Student: The target is a DUF861 domain-containing protein from Actinomycetota: MSSRILWSSGTLEHESLPDGQVREGSPTTAVWEAPVADLSCGLWEHTVGVSTDVESAEIFVVLSGRARIEIEGQDPLEVGPGDVVELAAGARTVWHVSQTLRKFWVMP

The starting nanobody, numbered sequentially along its chain, is: EVQLVESGGGLVQPGGSLRLSCAASGRTSSINNMGWYRQAPGKGRELVAGIIIPSGSTGYADSVKGRFTISRDNAKNTLYLQMNSLRPEDTAVYYCAFSRIKYFMTRPELYSYWGQGTLVTVSS

Folding the sequences together gives this model.
């Protein structure tokens, strides 16, 4: 195993979300998975718009952008660059992305 | 390690139905995304249907909406594709594919586990 850069700055390839996940606008998302055998981690990006999800367990840091994350059964989270966030498995979320958001995520 | 084995392909007349199965074995607990892809001769693999866990959200290619249904049986680690009202353009090798990534995606390179494929031929 050698030390290496896994990702430098750059654009990600976006796709439209399924209609059932879109609540407002026409947001697109992109994902990159780090090629690391023992970790599940990578990047995710969401353009301006509103989408819904049911989450898996995850910790992430926001690299850029801003969103308000509504979470069923608790107060919403306001997130922006530098915030480190934990998502509980099964959390029902609504992401209100006001500035295209990119995050680095890790799943257990 | 996850191993995937497709079955249920075959020759069918236009208008007919087939049900594809994908039996999964190994360490499936970390899988968050499951899909069926198809590849017609001389074409790339295209997503036919996908399902995201834990939401159960499904997505379908426009060409199959209303005709195909993706489903799964967690107790048996089996993914299904019910294909109704089959047309000659549905002729392809069908693959199931699994990913640990929990996000919606259609690009085949983001799926880590693939079956061997099962041939579906729709012809008179």
């Amino acid at each position: 195993m050698s030390s290496r850069i896994l990702w430098s700055s750059g654009t990600l390839e976006h796709e439209s979300l399924p209609d059932g996940q879109v609540r407002e606008g026409s947001p697109t998302t992109a994902v990159w998975e780090a090629p690391v055998a023992d970790l599940s981690c990578g990047l995710w990006e969401h353009t301006v718009g509103v989408s819904t999800d049911v989450e898996s367990a995850e910790i992430f840091v926001v690299l850029s952008g801003r969103a308000r994350i509504e979470i069923e059964g608790q107060d919403p989270l306001e997130v922006g660059p530098g915030d480190v966030v934990e998502l509980a498995a099964g959390a029902r979320t609504v992401w209100h992305v006001s500035q295209t958001l990119r995050k680095f995520w890790v799943m257990p | 390690e996850v191993q995937l084995v497709e079955s249920g392909g075959g020759l069918v007349q236009p208008g007919g139905s087939l049900r594809l199965s994908c039996a999964a074995s190994g360490r499936t607990s970390s899988i968050n995304n499951m899909g069926w892809y198809r590849q017609a001769p001389g074409k790339g693999r295209e997503l036919v249907a996908g399902i995201i866990i834990p939401s159960g959200s499904t997505g379908y290619a426009d060409s199959v909406k209303g005709r195909f249904t993706i489903s799964r049986d967690n107790a048996k680690n089996t993914l299904y594709l019910q294909m109704n009202s089959l047309r000659p353009e549905d002729t392809a090798v069908y693959y199931c594919a699994f990913s640990r990534i929990k996000y919606f995606m259609t690009r085949p390179e983001l799926y880590s586990y693939w079956g061997q494929g099962t041939l579906v031929t729709v012809s008179s």

Tutor: Every structure and binding effect here is computed, not measured.

Student: What does Pro54Leu + Tyr103Glu + Phe104Ile do to the starting template?

Tutor: The predicted effect is strongly negative, and no reliable pose emerges. In the template, CDR3's Tyr103 rests against target Val31, Trp44, Lys103 and Trp105 and hydrogen-bonds to Glu58 and Lys103. Glutamate probably suits that largely hydrophobic pocket poorly, though the other edits may contribute.

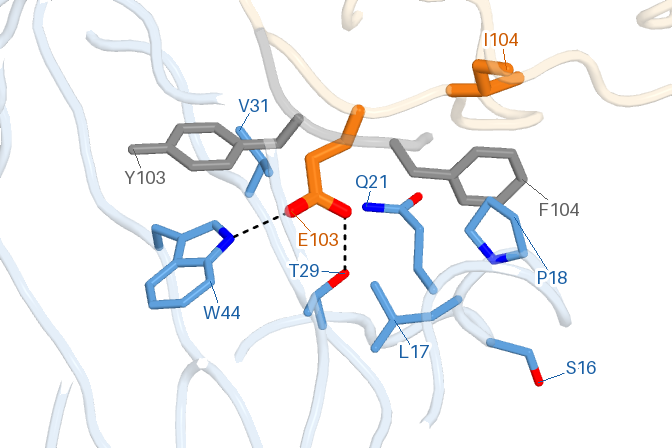
Tyr103Glu and Phe104Ile near target Pro18, Val31 and Trp44, with old side chains gray, new ones orange and target residues blue. These views use one predicted model apiece and draw its polar contacts as dashes; the text counts only contacts that most of the models share.

Student: And Asn32Asp + Ser57Leu + Ile101Leu + Thr106Ala?

Tutor: Predicted affinity decreases. The leucines add contacts, Leu57 with target Pro18 and Leu101 with target Trp105, while Asp32 keeps the bond to target Ser56. But Ala106 holds target Glu15 only through its backbone, and Tyr103 loses its bond to target Glu58. Those losses may outweigh the gains.

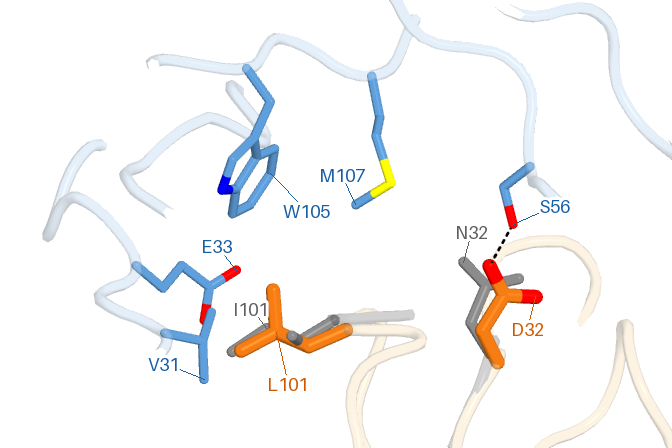
Ile101Leu and Asn32Asp near target Glu33, Ser56 and Trp105.

Student: What about Pro54Ala + Tyr103Met?

Tutor: The calculation strongly disfavors it, leaving the pose uncertain. Methionine is hydrophobic but lacks a flat ring to set against the target's tryptophans. Alanine also removes a rigid CDR2 proline that touched target Val54 and Glu55, so either could be responsible.

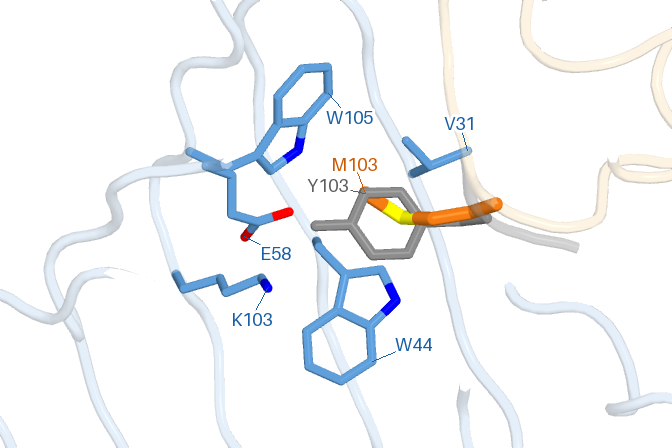
Tyr103Met among target Val31, Trp44 and Trp105.

Student: How does Asn32Leu + Ser55Thr + Arg107Glu fare?

Tutor: It is predicted to diminish binding sharply, with no dependable pose. The binder's Arg107 forms a salt bridge with target Glu13 and bonds to the backbone of Val31. Glutamate would face a like charge there, making it a plausible culprit.

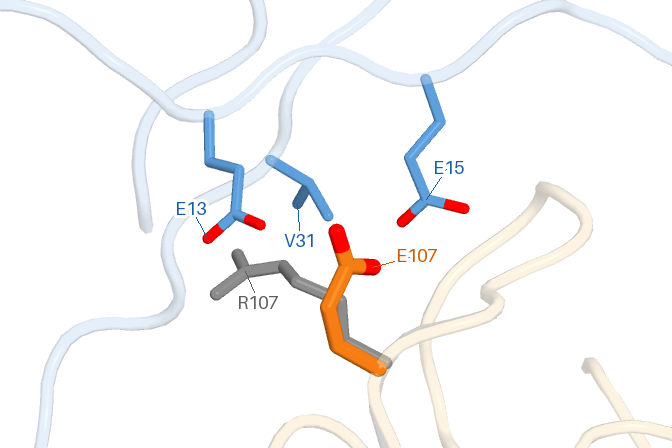
Arg107Glu, laid onto the template's pose, near target Glu13, Glu15 and Val31.

Student: Ser55Tyr + Lys102Met + Tyr103Ile?

Tutor: Predicted affinity falls steeply, and the binder's placement is unclear. Methionine cannot make Lys102's salt bridges to target Glu55 and Glu58, isoleucine removes the pocket's ring, and tyrosine adds bulk beside target Val54. Their effects can't be separated.

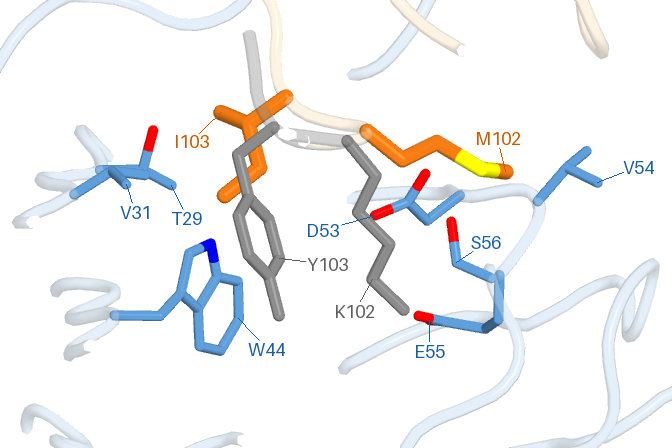
Tyr103Ile and Lys102Met near target Val31, Trp44 and Glu55.

Student: What happens with Ile101His + Thr106His + Arg107Met + Ser112Tyr?

Tutor: The predicted effect is heavily negative, without a trustworthy pose. The edits replace Thr106 and Arg107, which hold target Glu15 and Glu13, and put a polar ring where Ile101 lay against target Glu33. Giving up both holds on the glutamates may be too costly.

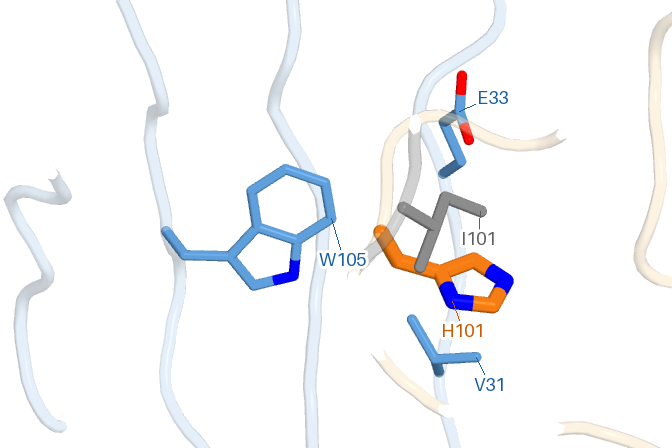
Ile101His near target Val31, Glu33 and Trp105.

Student: And Ile52Lys + Gly59Phe + Tyr103Phe?

Tutor: This is favored by the calculation and becomes the template. Ile52 only grazed target Gln21, whereas Lys52 forms a salt bridge with target Asp53, a likely source of the gain. Phe103 keeps the pocket packing without tyrosine's hydrogen bonds, suggesting the ring matters more than the hydroxyl. Phe59 makes no consistent contact.

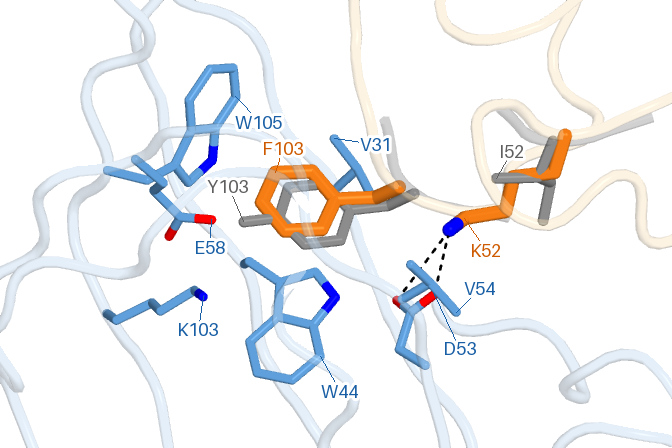
Tyr103Phe and Ile52Lys near target Trp44, Asp53 and Trp105.

Student: What about Asn32Arg + Phe104Leu + Thr106Val + Arg107Lys?

Tutor: Predicted affinity decreases greatly. Val106 lacks the hydroxyl that bonded to target Glu15, Arg32 loses the bond to target Ser56, and Pro54 slips off target Val54. Leu104 still meets target Leu17 and Pro18, and Lys107 retains the Glu13 salt bridge, so these contacts only partly explain so large a drop.

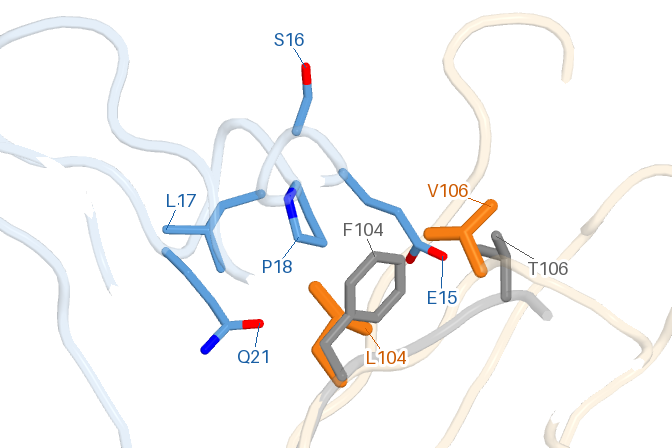
Phe104Leu and Thr106Val near target Glu15, Leu17 and Pro18.

Student: Ser55Asp + Lys102Asp + Phe103Leu + Phe104Val?

Tutor: The calculation weighs heavily against it and settles on no pose. Asp102 would bring negative charge toward target Glu55 and Glu58, and both aromatic rings give way to smaller side chains. Repulsion and poorer packing could each contribute.

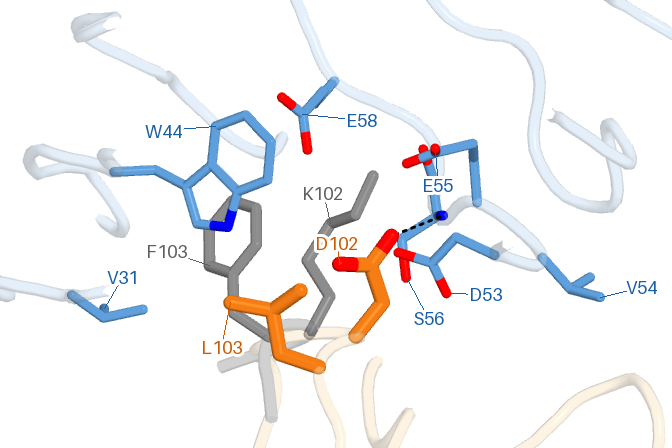
Lys102Asp and Phe103Leu near target Trp44, Glu55 and Glu58.

Student: How about Asn32Thr + Arg107Asp?

Tutor: It is predicted to diminish binding severely, and the pose is unresolved. As with the earlier glutamate, an acid replaces the partner of target Glu13. That points to charge repulsion, although position 32 changes both times too.

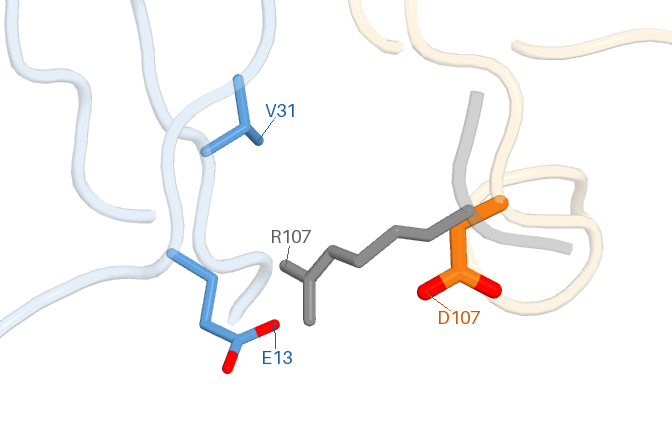
Arg107Asp near target Glu13 and Val31.

Student: What does Lys52Thr + Pro54Arg + Phe104Met + Thr106Val do?

Tutor: The predicted effect is very negative, with no credible pose. It removes the charge paired with target Asp53 and the hydroxyl bonded to target Glu15, and replaces the rings lying on target Val54 and Pro18. No single edit can be blamed.

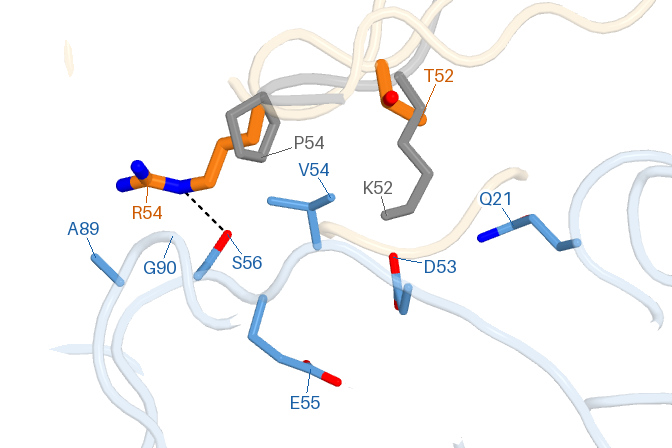
Pro54Arg and Lys52Thr near target Gln21, Asp53 and Val54.

Student: And Lys52Ser + Phe103Glu + Arg107Lys?

Tutor: It is strongly disfavored by the calculation, which cannot place the binder reliably. Serine can't form the salt bridge to target Asp53, and glutamate again puts a charge where a ring met the target's tryptophans. Both seem likelier causes than the conservative lysine edit.

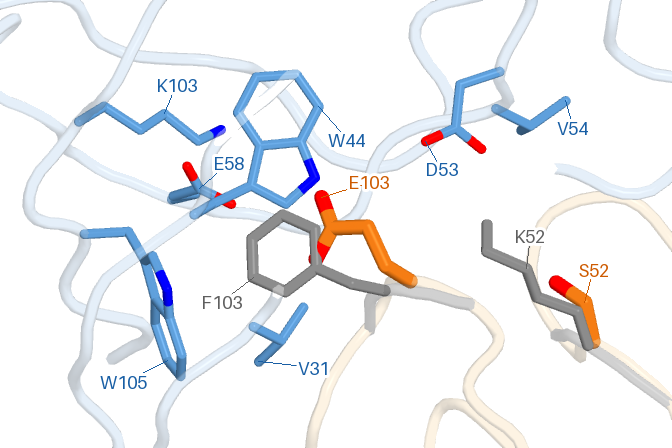
Phe103Glu and Lys52Ser near target Trp44, Asp53 and Trp105.

Student: What about Ser57Ile + Lys102Pro?

Tutor: Predicted affinity increases greatly, and this becomes the template. Ser57 had no lasting contact, while Ile57 lies against target Pro18 and Gln21. Pro102 gives up the salt bridges to target Glu55 and Glu58 but nestles against target Trp105 and Met107. Nearby, Ile101 gains contact with target Val31, and Phe103 with target Glu58.

Student: How could losing salt bridges be tolerated?

Tutor: Exposed salt bridges compete with water and often contribute little. Proline may also stiffen CDR3 in a useful shape, though Ile57 could account for much of the gain.

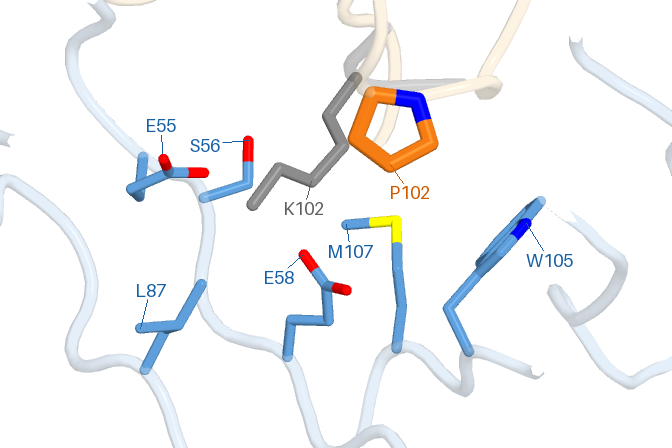
Lys102Pro near target Glu55, Glu58, Trp105 and Met107.

Student: Asn32Leu + Ile101Leu + Met105Ser + Arg107Lys?

Tutor: It is predicted to boost binding and is carried forward as the template. The binder's Met105 only brushed the target, whereas Ser105 hydrogen-bonds to target Glu15. Leu101 trades target Val31 for Trp105, and the binder's Leu110 now covers Val31. Lys107 swaps the salt bridge for a bond to target Glu13's backbone, and Leu32 loses the bond to target Ser56.

Student: Haven't some of these edits appeared before?

Tutor: All but Met105Ser, and in disfavored combinations, so a poor round doesn't condemn every edit in it. Serine's new bond may help, but it isn't tested alone.

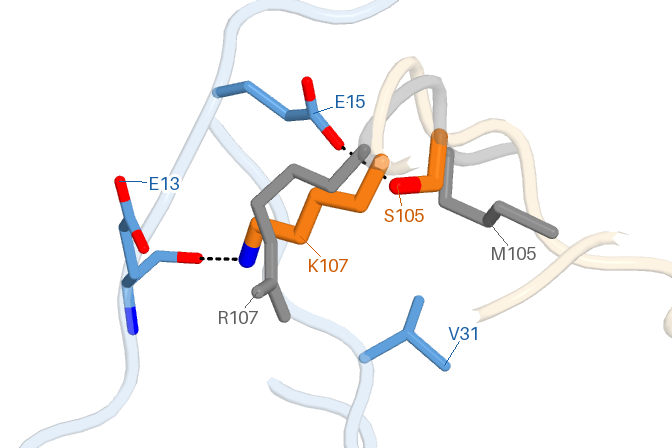
Arg107Lys and Met105Ser near target Glu13, Glu15 and Val31.

Student: What happens with Lys52Ser + Ile57Thr + Pro102His + Phe104Gly?

Tutor: The predicted effect is strongly negative. Ser52 loses target Asp53 and Gln21, Thr57 keeps only target Pro18, and Gly104 has no side chain to cover that proline. His102 gains hydrogen bonds to target Asp53 and Ser56 but leaves Met107, and the new bonds apparently cannot offset the losses.

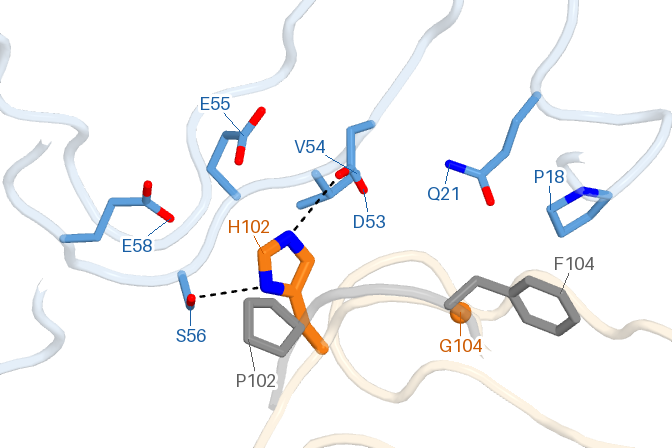
Pro102His and Phe104Gly near target Pro18, Asp53 and Ser56.

Student: And Phe59Arg + Leu101Lys + Thr106Ser?

Tutor: Predicted affinity drops sharply, with no convincing pose. Lysine might seem a match for target Glu33, but Leu101 also rests on target Trp105, where a charge may be unwelcome. Ser106 keeps a hydroxyl but lacks a methyl that may help it sit against target Glu15.

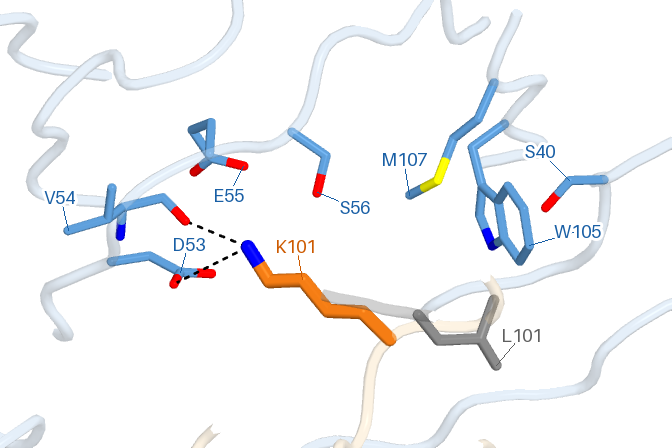
Leu101Lys near target Ser56, Trp105 and Met107.

Student: How does Leu101Asp + Phe104Thr + Ser105Asn fare?

Tutor: The calculation strongly disfavors it and yields no clear pose. Aspartate would sit beside target Glu33, threonine offers target Pro18 less surface, and asparagine may disturb the bond to target Glu15. Any of these could contribute.

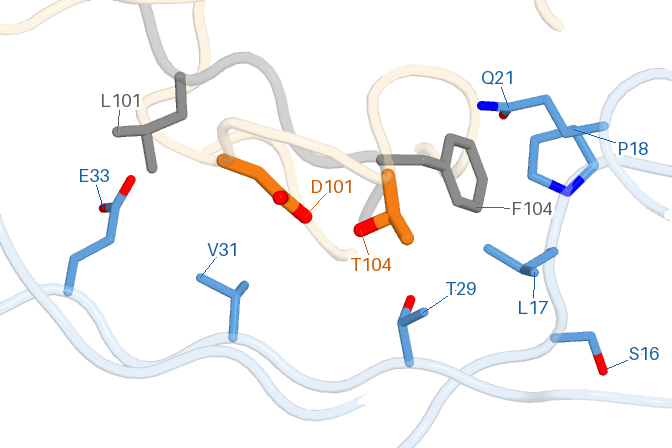
Leu101Asp and Phe104Thr near target Pro18, Val31 and Glu33.

Student: Which design is best overall?

Tutor: The template carrying Asn32Leu + Ile52Lys + Ser57Ile + Gly59Phe + Ile101Leu + Lys102Pro + Tyr103Phe + Met105Ser + Arg107Lys. Its modelled interface is confident, and its predicted affinity is far above the start's: EVQLVESGGGLVQPGGSLRLSCAASGRTSSILNMGWYRQAPGKGRELVAGIKIPSGITFYADSVKGRFTISRDNAKNTLYLQMNSLRPEDTAVYYCAFSRLPFFSTKPELYSYWGQGTLVTVSS

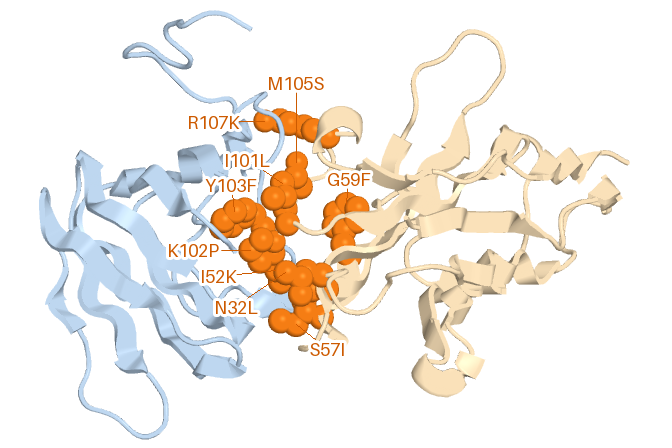
The whole final complex, target pale blue and binder pale orange, with side chains that differ from the start as orange spheres.

Student: So what does this target want from a binder?

Tutor: The predictions favor a hydrophobic CDR3 center: an aromatic ring at 103 against target Val31, Trp44 and Trp105, leucine or isoleucine at 101, proline at 102 by target Met107, and phenylalanine at 104 on target Pro18. Beside it, they favor Ser105 and Thr106 bonding to target Glu15, and lysine or arginine at 107 by target Glu13.

In CDR2, they favor Lys52 for target Asp53, Ile57 on target Pro18 and Gln21, and keeping Pro54 and Ser55 against target Val54. The framework's Lys65 also pairs with target Asp19.

They disfavor acids facing the target's glutamates, charge at 101, and losing either ring at 103 or 104. Since the edits always come in groups, each preference remains an inference.